# Reshaping a nanobody interface on a STAS/SEC14 domain

The surface covered by the binder consisted of a helix, a neighbouring strand, the edge of another helix and the C-terminal tail of the target. That target was a STAS/SEC14 domain-containing protein from a Calditrichota bacterium, possibly represented here by a single domain, and the binder was a 121-residue nanobody. All structures and binding outcomes came from computation, and none was checked by experiment.

Target sequence: MPLSFKINQKSNYIYCRYIGKINDEELFNSWKAFYESDAWVPGMNELSDLTEGDASEITAEGIKHIARYARSIHEKHNIHFVKIALVAPETLNYGLSRMYAGLTSGSAENVRVFKSKFEADAWLRGIIEE

Starting nanobody: QVQLQESGGGLVQPGGSLRLSCAASGRTISNYDMSWFRQAPGKEREFVAVAERSGGSTFYADSVQGRFTVSRDDAKNTVYLQMNSLKPEDTAVYYCAIERYTRGGFYYAYWGQGTQVTVSA

The two are predicted to dock like this:
């Protein structure tokens, strides 16, 4: 199971944990299945934790594909602002996360990349603003 | 207030070259990574290249590796993108951006207005 999803009830954000190897199809299908599930409440912020993930099989096309899908789902639900924290301490995962942040800049997704889950959580909770 | 201004775009034949410049004002760029992105009509904005702060590395998208070179002149507060062996698929508006690192994470803090590059026979 390369992606697992929980709701952080206290801070009301989606926590997605990446575990092991993941490719473009698994990335897209896992998020699509989550957004189609009853667990997703439109407008929730997101923390994607890639600490234990191996994104070596994710391509630029895969990143574009998920970004297009996310934009369409946000437009469908009139979501104009959502915080997206990507936790990626390893070099490859960090680089891919930076690509996603640049790709989505100016959209409803306000993406920031972190090396620490603690700082990501603090940002999503409004404790760190800058 | 930080501002970024791209220049050097234009019309060029396939196989030709262009050099883009991105001049920054309101902040010195020496301690910031500087990125280039591009957006073709009807397509998503995509990463092109990054020049890490002074003394750092450069990185390129696969589609431009070996053809494009990013460089910086911190004394002039400017970053450059040398584009060689241009192809029709390189046609896009090119943007530069300042990357920011804070306790609140990494993000693209400032973007330029863009410069048009058109590669056509």
């Amino acid at each position: 199971m390369p992606l697992s999803f929980k709701i952080n009830q206290k801070s009301n954000y989606i926590y997605c944990r990446y575990i092991g190897k993941i490719n473009d199809e698994e990335l897209f299908n896992s998020w699509k299945a989550f957004y189609e599930s009853d667990a997703w409440v439109p407008g929730m912020n997101e923390l994607s934790d890639l600490t234990e993930g191996d994104a070596s099989e994710i391509t630029a096309e895969g990143i574009k594909h998920i970004a297009r899908y996310a934009r369409s789902i946000h437009e469908k639900h009139n979501i104009h602002f959502v915080k997206i924290a990507l936790v990626a301490p390893e070099t490859l995962n960090y680089g891919l996360s930076r690509m996603y942040a640049g790709l989505t800049s100016g959209s409803a997704e306000n993406v920031r990349v972190f090396k620490s889950k603690f700082e990501a959580d603090a940002w999503l909770r409004g404790i760190i603003e800058e | 207030q930080v501002q970024l201004q791209e220049s050097g775009g234009g019309l060029v034949q396939p196989g030709g070259s262009l050099r883009l410049s991105c001049a920054a004002s309101g902040r010195t760029i020496s301690n910031y990574d500087m990125s280039w992105f591009r957006q073709a009509p009807g397509k998503e904005r995509e990463f092109v290249a990054v020049a890490e702060r002074s003394g750092g590395s450069t990185f390129y998208a696969d589609s431009v590796q070996g053809r494009f070179t990013v460089s910086r002149d911190d004394a002039k507060n400017t970053v450059y993108l040398q584009m060689n062996s241009l192809k029709p698929e390189d046609t896009a508006v090119y943007y530069c951006a300042i990357e920011r690192y804070t306790r609140g994470g990494f993000y693209y803090a400032y973007w330029g207005q863009g410069t048009q590059v058109t590669v056509s026979a």

Numbering runs sequentially along each chain rather than following an antibody scheme. Swaps always refer to the binder.

In the starting model, the nanobody's third binding loop, CDR3, reached from the target's helix at Arg98 to Gly102 across the strand at Arg112 and Val113 to the tail at Ile128 and Glu130. The nanobody framework also touched that helix, and its Glu44 and Glu46 formed salt bridges with target Arg68 and Lys64, respectively. Each trial was built on the best design so far and compared with it.

## Trial 1: Phe106→Trp

Phe106, in CDR3, lay against target Arg98 and Val113, and its backbone hydrogen-bonded to that of Val113. With tryptophan in its place, predicted affinity increased, and the swap was carried forward.

Trp106 kept these contacts and also reached target Ala101, suggesting that the larger ring covered more nonpolar surface. That apparently outweighed losses elsewhere: the binder's Glu46 gave up its salt bridge, and its Gly104 and Tyr108 lost hydrogen bonds to the backbones of target Glu130 and Arg98, respectively.

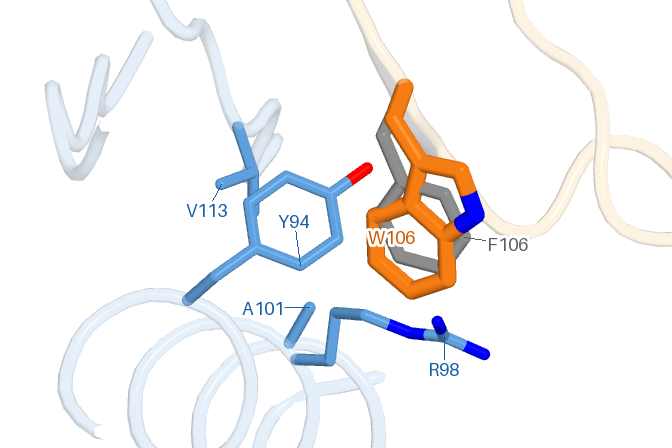
Phe106→Trp is shown with the old side chain in gray, the new one in orange, and target Tyr94, Arg98, Ala101 and Val113 in blue. The close-ups each come from a single predicted structure, whose polar contacts are dashed; the text goes by what most predictions agree on, which may be fewer bonds.

## Trial 2: Thr102→Arg

Thr102, in CDR3, rested on Glu130 at the end of the target and hydrogen-bonded to its backbone. Arginine here brought a large predicted loss.

The variant could not be placed reliably on the target, so its contacts were unknown. Although arginine could in principle pair with glutamate, a positive charge may have been unwelcome near target Arg112.

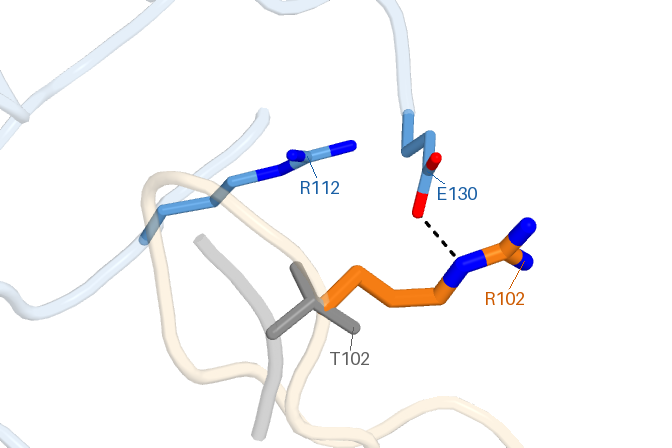
Thr102→Arg is shown beside target Arg112 and Glu130.

## Trial 3: Glu99→Asn/Thr102→Gly/Arg103→Phe

Within CDR3, Glu99 formed a salt bridge with target Arg98, Thr102 held target Glu130, and Arg103 leaned on target Ile128. The modelled interaction became much weaker after these swaps.

No dependable binding arrangement emerged. Neutral asparagine could not supply the charge that had complemented Arg98, a plausible cost, but the other swaps could equally have been responsible.

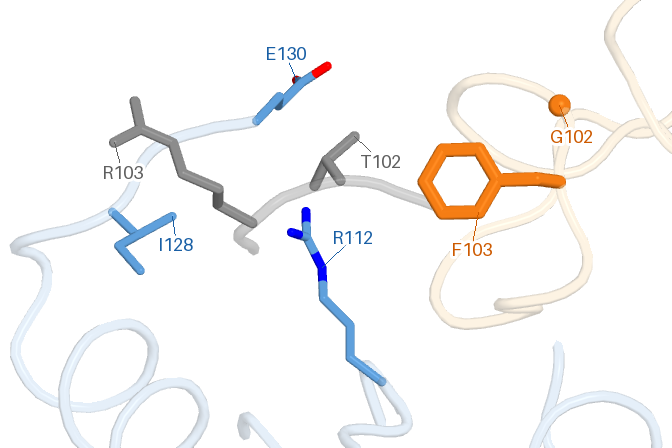
Arg103→Phe and Thr102→Gly are overlaid on the earlier design's pose, near target Arg112, Ile128 and Glu130.

## Trial 4: Arg103→Gly

This swap removed the CDR3 side chain that lay against target Ile128. Predicted binding was far weaker.

The model no longer settled on a convincing complex. Glycine may have left this version of the loop too flexible, since the lost contact alone hardly explained so large a drop.

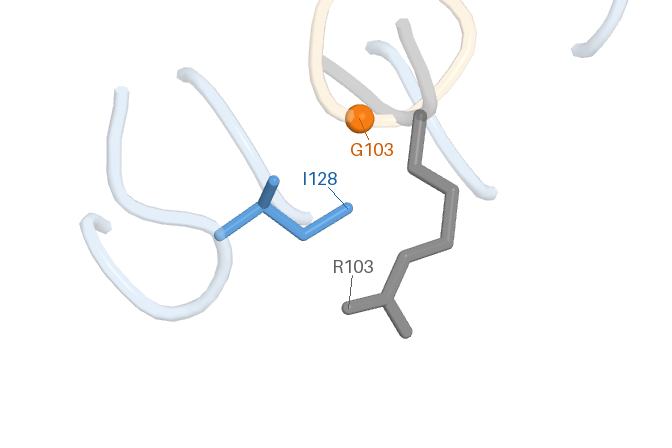
Arg103→Gly is shown next to target Ile128.

## Trial 5: Tyr108→Phe

The ring of Tyr108, late in CDR3, covered Ala101 and Gly102 on the target helix. Removing its hydroxyl left predicted affinity essentially unchanged, and the swap was not kept.

Phe108 covered the same residues and also touched target Arg98. The ring therefore seemed to do the work, as would suit a flat, nonpolar patch of helix.

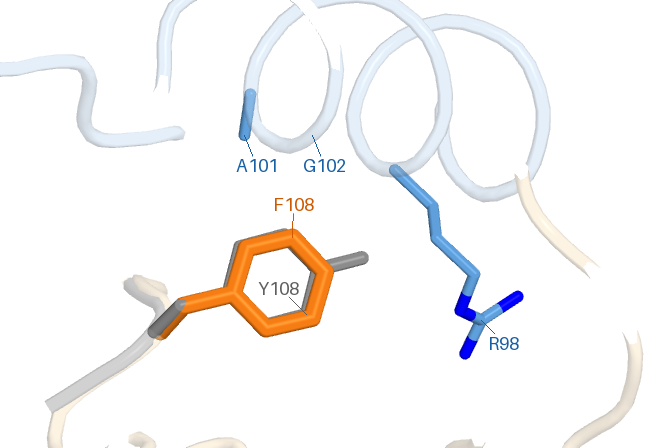
Tyr108→Phe is shown with target Arg98, Ala101 and Gly102.

## Trial 6: Glu99→Tyr/Thr102→Leu/Tyr107→Thr

Binder Glu99 paired with target Arg98, Thr102 bonded to target Glu130, and Tyr107 lay along target Arg112. This variant was expected to be a much weaker binder.

Its position on the target was uncertain. It had given up a negative charge, a hydrogen-bonding hydroxyl and a ring suited to lying against arginine, and their separate costs could not be resolved.

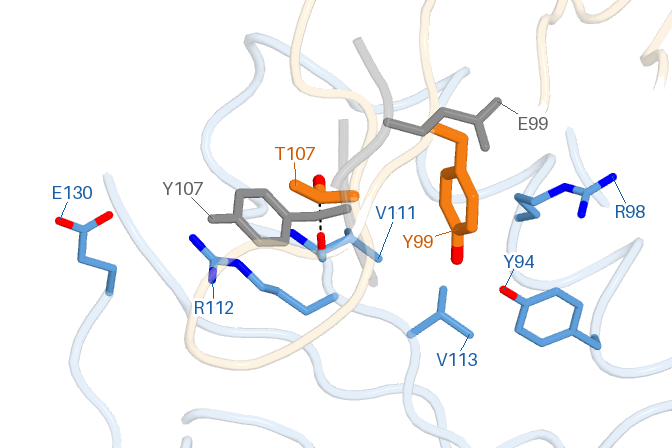
Glu99→Tyr and Tyr107→Thr are shown among target residues including Arg98, Arg112 and Val113.

## Trial 7: Glu99→Asp/Gly104→Leu/Gly105→Ser

Glu99 supplied a salt bridge to target Arg98. Further along CDR3, the backbone of Gly104 hydrogen-bonded to target Arg112, while Gly105 grazed target Val113 and Phe114. Predicted affinity decreased sharply.

No trustworthy complex was obtained. Aspartate retained the charge but had less reach, and side chains in place of the glycines may have crowded the strand or hindered the loop's turn.

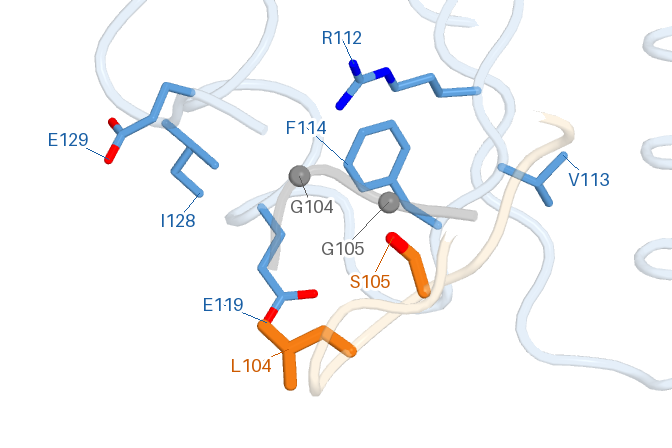
Gly104→Leu and Gly105→Ser are overlaid on the earlier design's pose, near target Arg112, Val113 and Phe114.

## Trial 8: Arg100→Ala/Gly104→Pro/Tyr108→Thr

Binder Arg100 formed a salt bridge with target Glu130, Gly104 bonded to target Arg112, and Tyr108 covered target Ala101 and Gly102. Together the swaps produced a large predicted loss.

The model gave no reliable placement. Proline restricts the backbone and threonine covers far less surface than an aromatic ring, so either might have contributed, as might the missing charge.

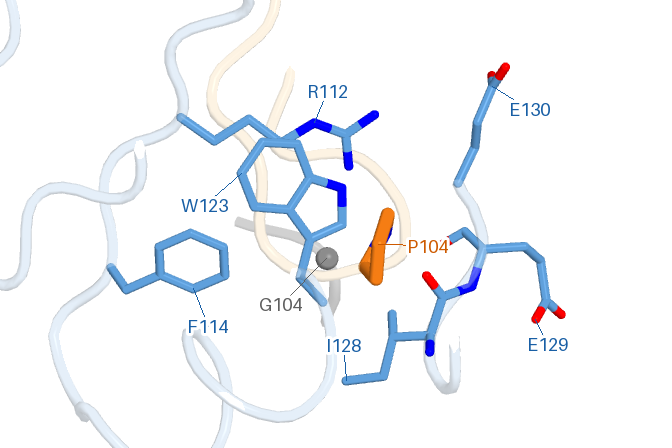
Gly104→Pro is overlaid on the earlier design's pose, near target Arg112, Phe114 and Ile128.

## Trial 9: Arg103→Gly/Trp106→Met/Tyr108→Phe

Binder Arg103 touched target Ile128, Trp106 sat against target Arg98, Ala101 and Val113, and Tyr108 covered target Ala101 and Gly102. The modelled interaction became much stronger, making this the best design so far.

Gly103 only brushed target Phe114, Glu119 and Ile128. Met106 retained the contacts with Arg98 and Val113, including the backbone bond, while Phe108 covered Arg98, Ala101 and Gly102. Elsewhere, binder Asp33 and Glu46 gained salt bridges to target Arg98 and Lys64, respectively, and binder Arg45 bonded to the backbone of target Gly102. The binder's Gly104 lost its bond to Arg112.

Alone, Arg103→Gly had caused a large predicted loss and Tyr108→Phe had made little difference, so the effects evidently depended on context. Flexible methionine may have let the loop settle differently, but that swap was never tested by itself.

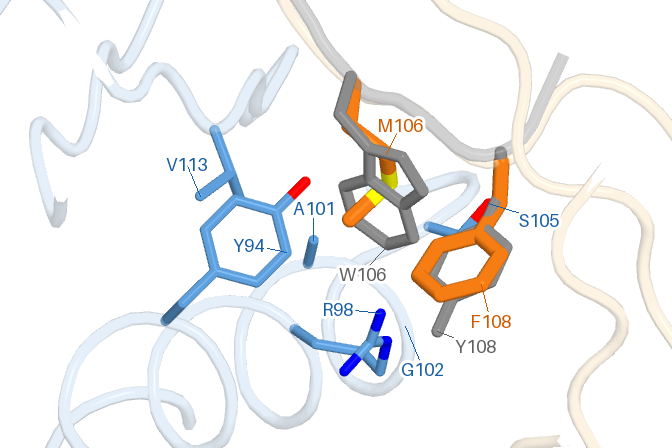
Trp106→Met and Tyr108→Phe are shown with target residues including Arg98, Ala101, Gly102 and Val113.

## Trial 10: Tyr101→Asn/Tyr107→Asp/Phe108→Arg

Of these CDR3 rings, Tyr101 skimmed target Tyr94, Tyr107 rested on target Arg112, and Phe108 covered target Arg98, Ala101 and Gly102. Replacing them made predicted binding far weaker.

The binder had no well-defined position. Arginine was probably a poor match for a nonpolar patch bordered by positive Arg98, although losing the other rings may also have mattered.

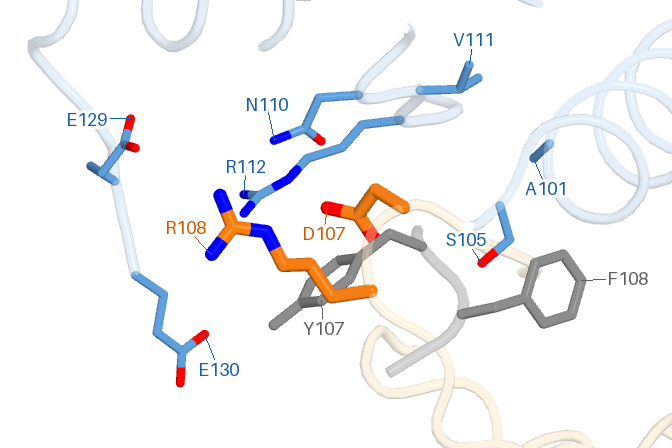
Phe108→Arg and Tyr107→Asp are overlaid on the earlier design's pose, near target Ala101, Ser105 and Arg112.

## Trial 11: Tyr101→Leu/Thr102→Lys/Phe108→Arg

Binder Tyr101 lightly touched target Tyr94, Thr102 hydrogen-bonded to target Glu130, and Phe108 lay on the target helix. Predicted affinity fell steeply.

The complex could not be modelled with confidence. The swaps added positive charge facing a surface that already carried Arg98 and Arg112, which made repulsion one possible explanation.

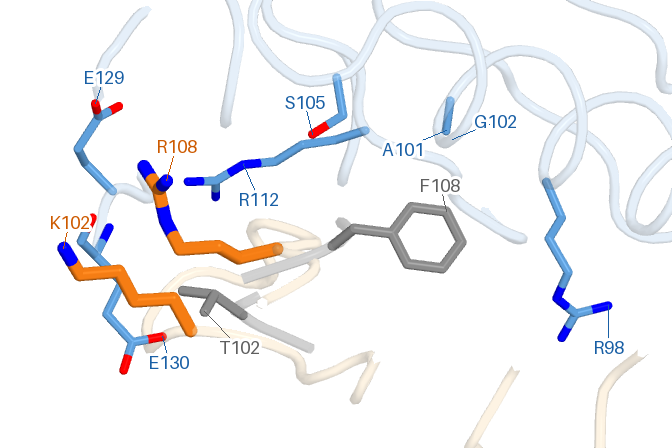
Phe108→Arg and Thr102→Lys are overlaid on the earlier design's pose, near target Arg98, Arg112 and Glu130.

## Trial 12: Asp33→Asn/Tyr101→Ile/Phe108→Ala

Asp33, in CDR1, formed a salt bridge with target Arg98. Binder Tyr101 grazed target Tyr94, and Phe108 covered the helix around target Ala101. The result was a large predicted loss.

No credible binding arrangement remained. Alanine would have left much of the helix patch uncovered, a likely cost, though this trial could not assign the loss to one swap.

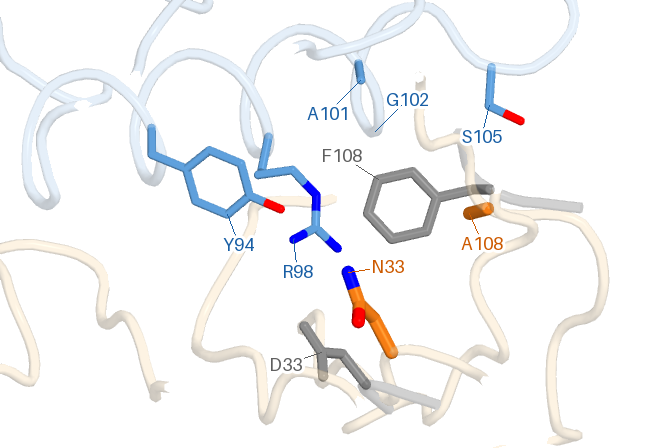
Phe108→Ala and Asp33→Asn are shown with target residues including Tyr94, Arg98 and Ala101.

## Trial 13: Arg100→His/Gly103→Tyr/Met106→Ile

Binder Arg100 by now had no consistent partner, and Gly103 only brushed target Phe114, Glu119 and Ile128. Met106 pressed against target Arg98 and Val113. The variant was expected to be a far weaker binder.

Its placement was unreliable. Isoleucine branches close to the backbone and might have disturbed the bond to Val113, or tyrosine might have crowded the tail.

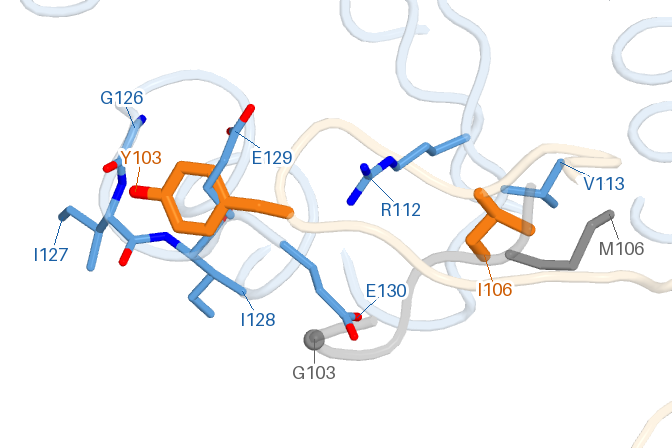
Met106→Ile and Gly103→Tyr are overlaid on the earlier design's pose, near target Arg112, Val113 and Ile128.

## Trial 14: Ser35→Arg/Gly103→Arg/Phe108→Trp

Ser35, in CDR1, sat at the fringe of target Arg98. Binder Gly103 skimmed target Phe114, Glu119 and Ile128, while Phe108 covered the helix patch. With larger residues at these positions, the modelled interaction became much weaker.

The model offered no dependable contacts. Arginine had been accommodated at position 103 earlier, so repulsion between Arg35 and target Arg98, or crowding by tryptophan, seemed more likely, though neither was isolated.

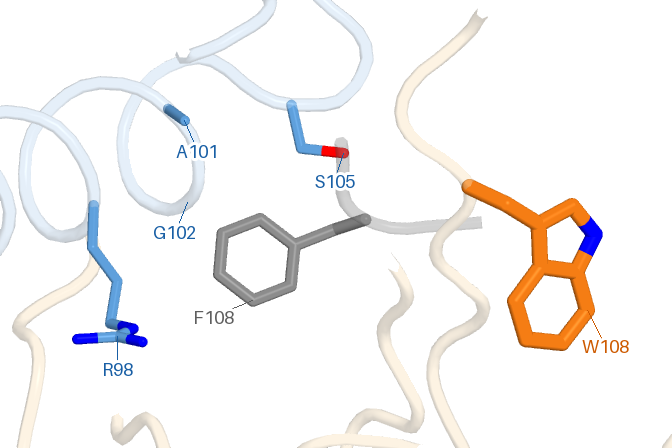
Phe108→Trp is overlaid on the earlier design's pose, near target Arg98, Ala101, Gly102 and Ser105.

## Trial 15: Phe108→Leu

Phe108 spanned target Arg98, Ala101 and Gly102. When leucine replaced it, predicted affinity decreased.

Leu108 touched only Ala101. Hydrophobicity alone was apparently insufficient: because alanine and glycine barely project from a helix, a broad, flat ring probably covered them better than a branched side chain could.

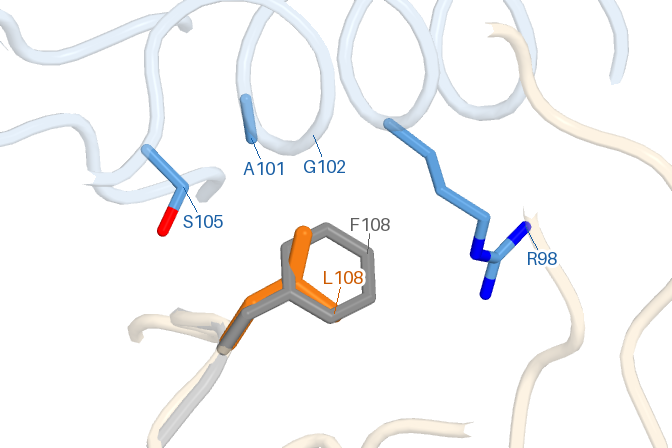
Phe108→Leu is shown with target Arg98, Ala101, Gly102 and Ser105.

## Trial 16: Phe59→Leu/Gly105→Thr/Phe108→Leu

Phe59, in CDR2, rested on target Thr91. Binder Gly105 grazed target Val113 and Phe114, and Phe108 lay across the helix patch. Predicted binding was much weaker.

The nanobody could not be positioned reliably. The drop exceeded that from Phe108→Leu alone, suggesting a further cost from losing the ring at position 59, adding bulk beside the strand, or both.

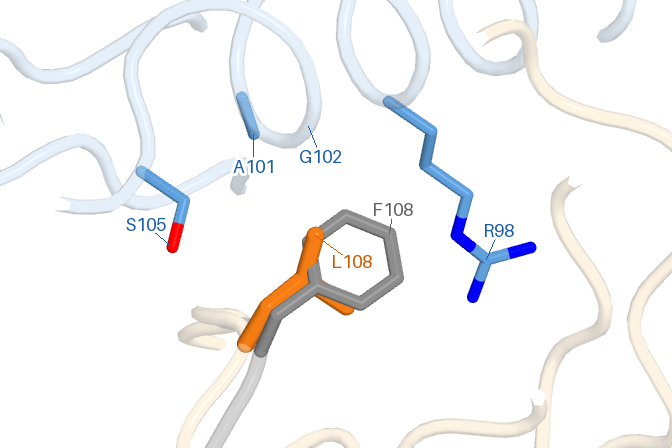
Phe108→Leu is shown beside target Arg98, Ala101, Gly102 and Ser105.

## Trial 17: Gly104→Ser

Binder Gly104 made only glancing contact with target Val113, Phe114, Lys115 and Glu119. Serine at this position gave a predicted loss.

Ser104 nevertheless bonded through its backbone to target Arg112, touched Ile128 and hydrogen-bonded to the backbone of Glu129, while binder Thr102 stopped resting on Glu130. These contacts did not readily explain the outcome. The loop may have preferred a backbone shape most accessible to glycine.

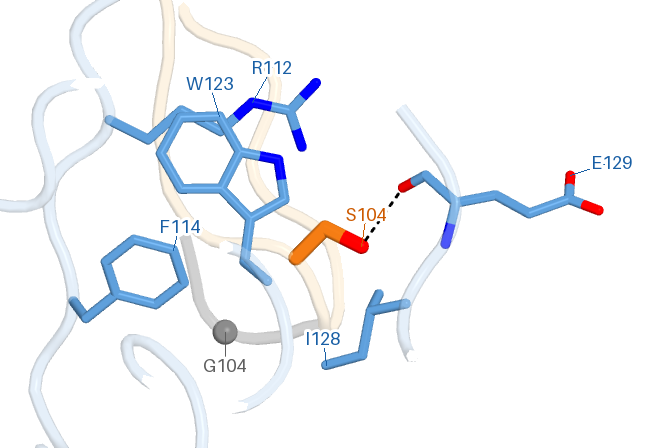
Gly104→Ser is shown near target Arg112, Ile128 and Glu129, with the old binder overlaid on the new pose.

## Trial 18: Asp33→Asn/Arg100→Glu/Thr102→Tyr

Binder Asp33 paired with target Arg98, Arg100 had no stable contact, and Thr102 touched and hydrogen-bonded to target Glu130. The swaps produced a predicted gain and were retained.

Asn33 only grazed Arg98, and Glu100 found no steady partner, but Tyr102 lay against target Ile128 and Glu129. The ring may have suited the tail, and the charge reversal may have eased approach to a positive surface, but no swap could be credited individually. The Asp33 salt bridge was dispensable in this combination, where binder Glu99 still paired with Arg98.

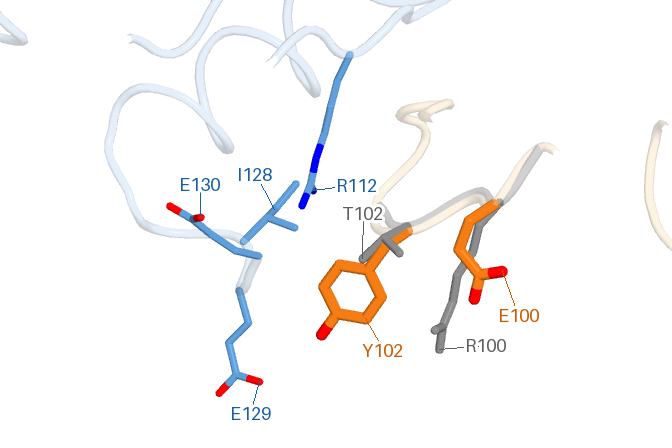
Thr102→Tyr and Arg100→Glu are shown with target Arg112, Ile128, Glu129 and Glu130.

## What the target wanted from a binder

The best design overall came from trial 18. It carried Asp33→Asn/Arg100→Glu/Thr102→Tyr/Arg103→Gly/Phe106→Met/Tyr108→Phe relative to the start, had a confidently modelled interface, and was expected to be a much stronger binder.

Final nanobody: QVQLQESGGGLVQPGGSLRLSCAASGRTISNYNMSWFRQAPGKEREFVAVAERSGGSTFYADSVQGRFTVSRDDAKNTVYLQMNSLKPEDTAVYYCAIEEYYGGGMYFAYWGQGTQVTVSA

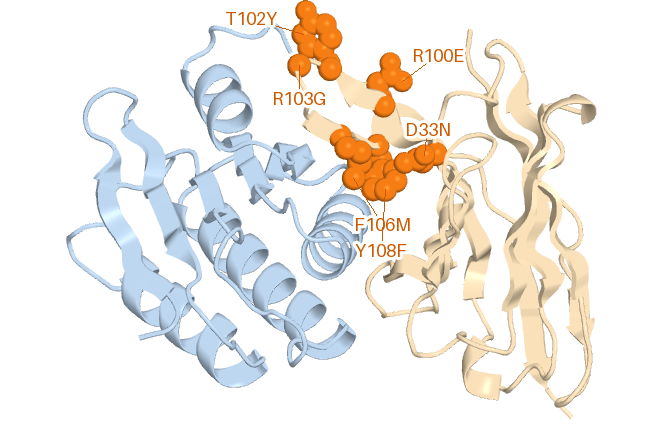
The final complex is shown with the target in pale blue, the binder in pale orange and the side chains that differ from the start as orange spheres.

The predictions favored covering the target's helix with nonpolar side chains and answering its positive charges with acidic ones. Binder position 108 suited a phenylalanine or tyrosine ring over target Ala101 and Gly102. Position 106 suited a sizeable nonpolar residue between target Arg98 and Val113, with its backbone bonded to the strand. Glu99, Glu44 and Glu46 complemented target Arg98, Arg68 and Lys64, respectively, while Tyr107 lay on target Arg112 and Tyr102 on the tail. Binder Phe37, Phe47, Val50, Phe59 and Trp111 completed the cover from target Thr91 to Ser105, although none was tested alone.

The predictions also favored keeping glycine at binder position 104 and, on weaker evidence, at 105. They argued against leucine at 108 and arginine at 102 and, from combined swaps only, against removing Glu99 or adding other positive charges near the target's arginines. Glycine at 103 was favored only alongside Met106 and Phe108, so the loop was best judged as a whole.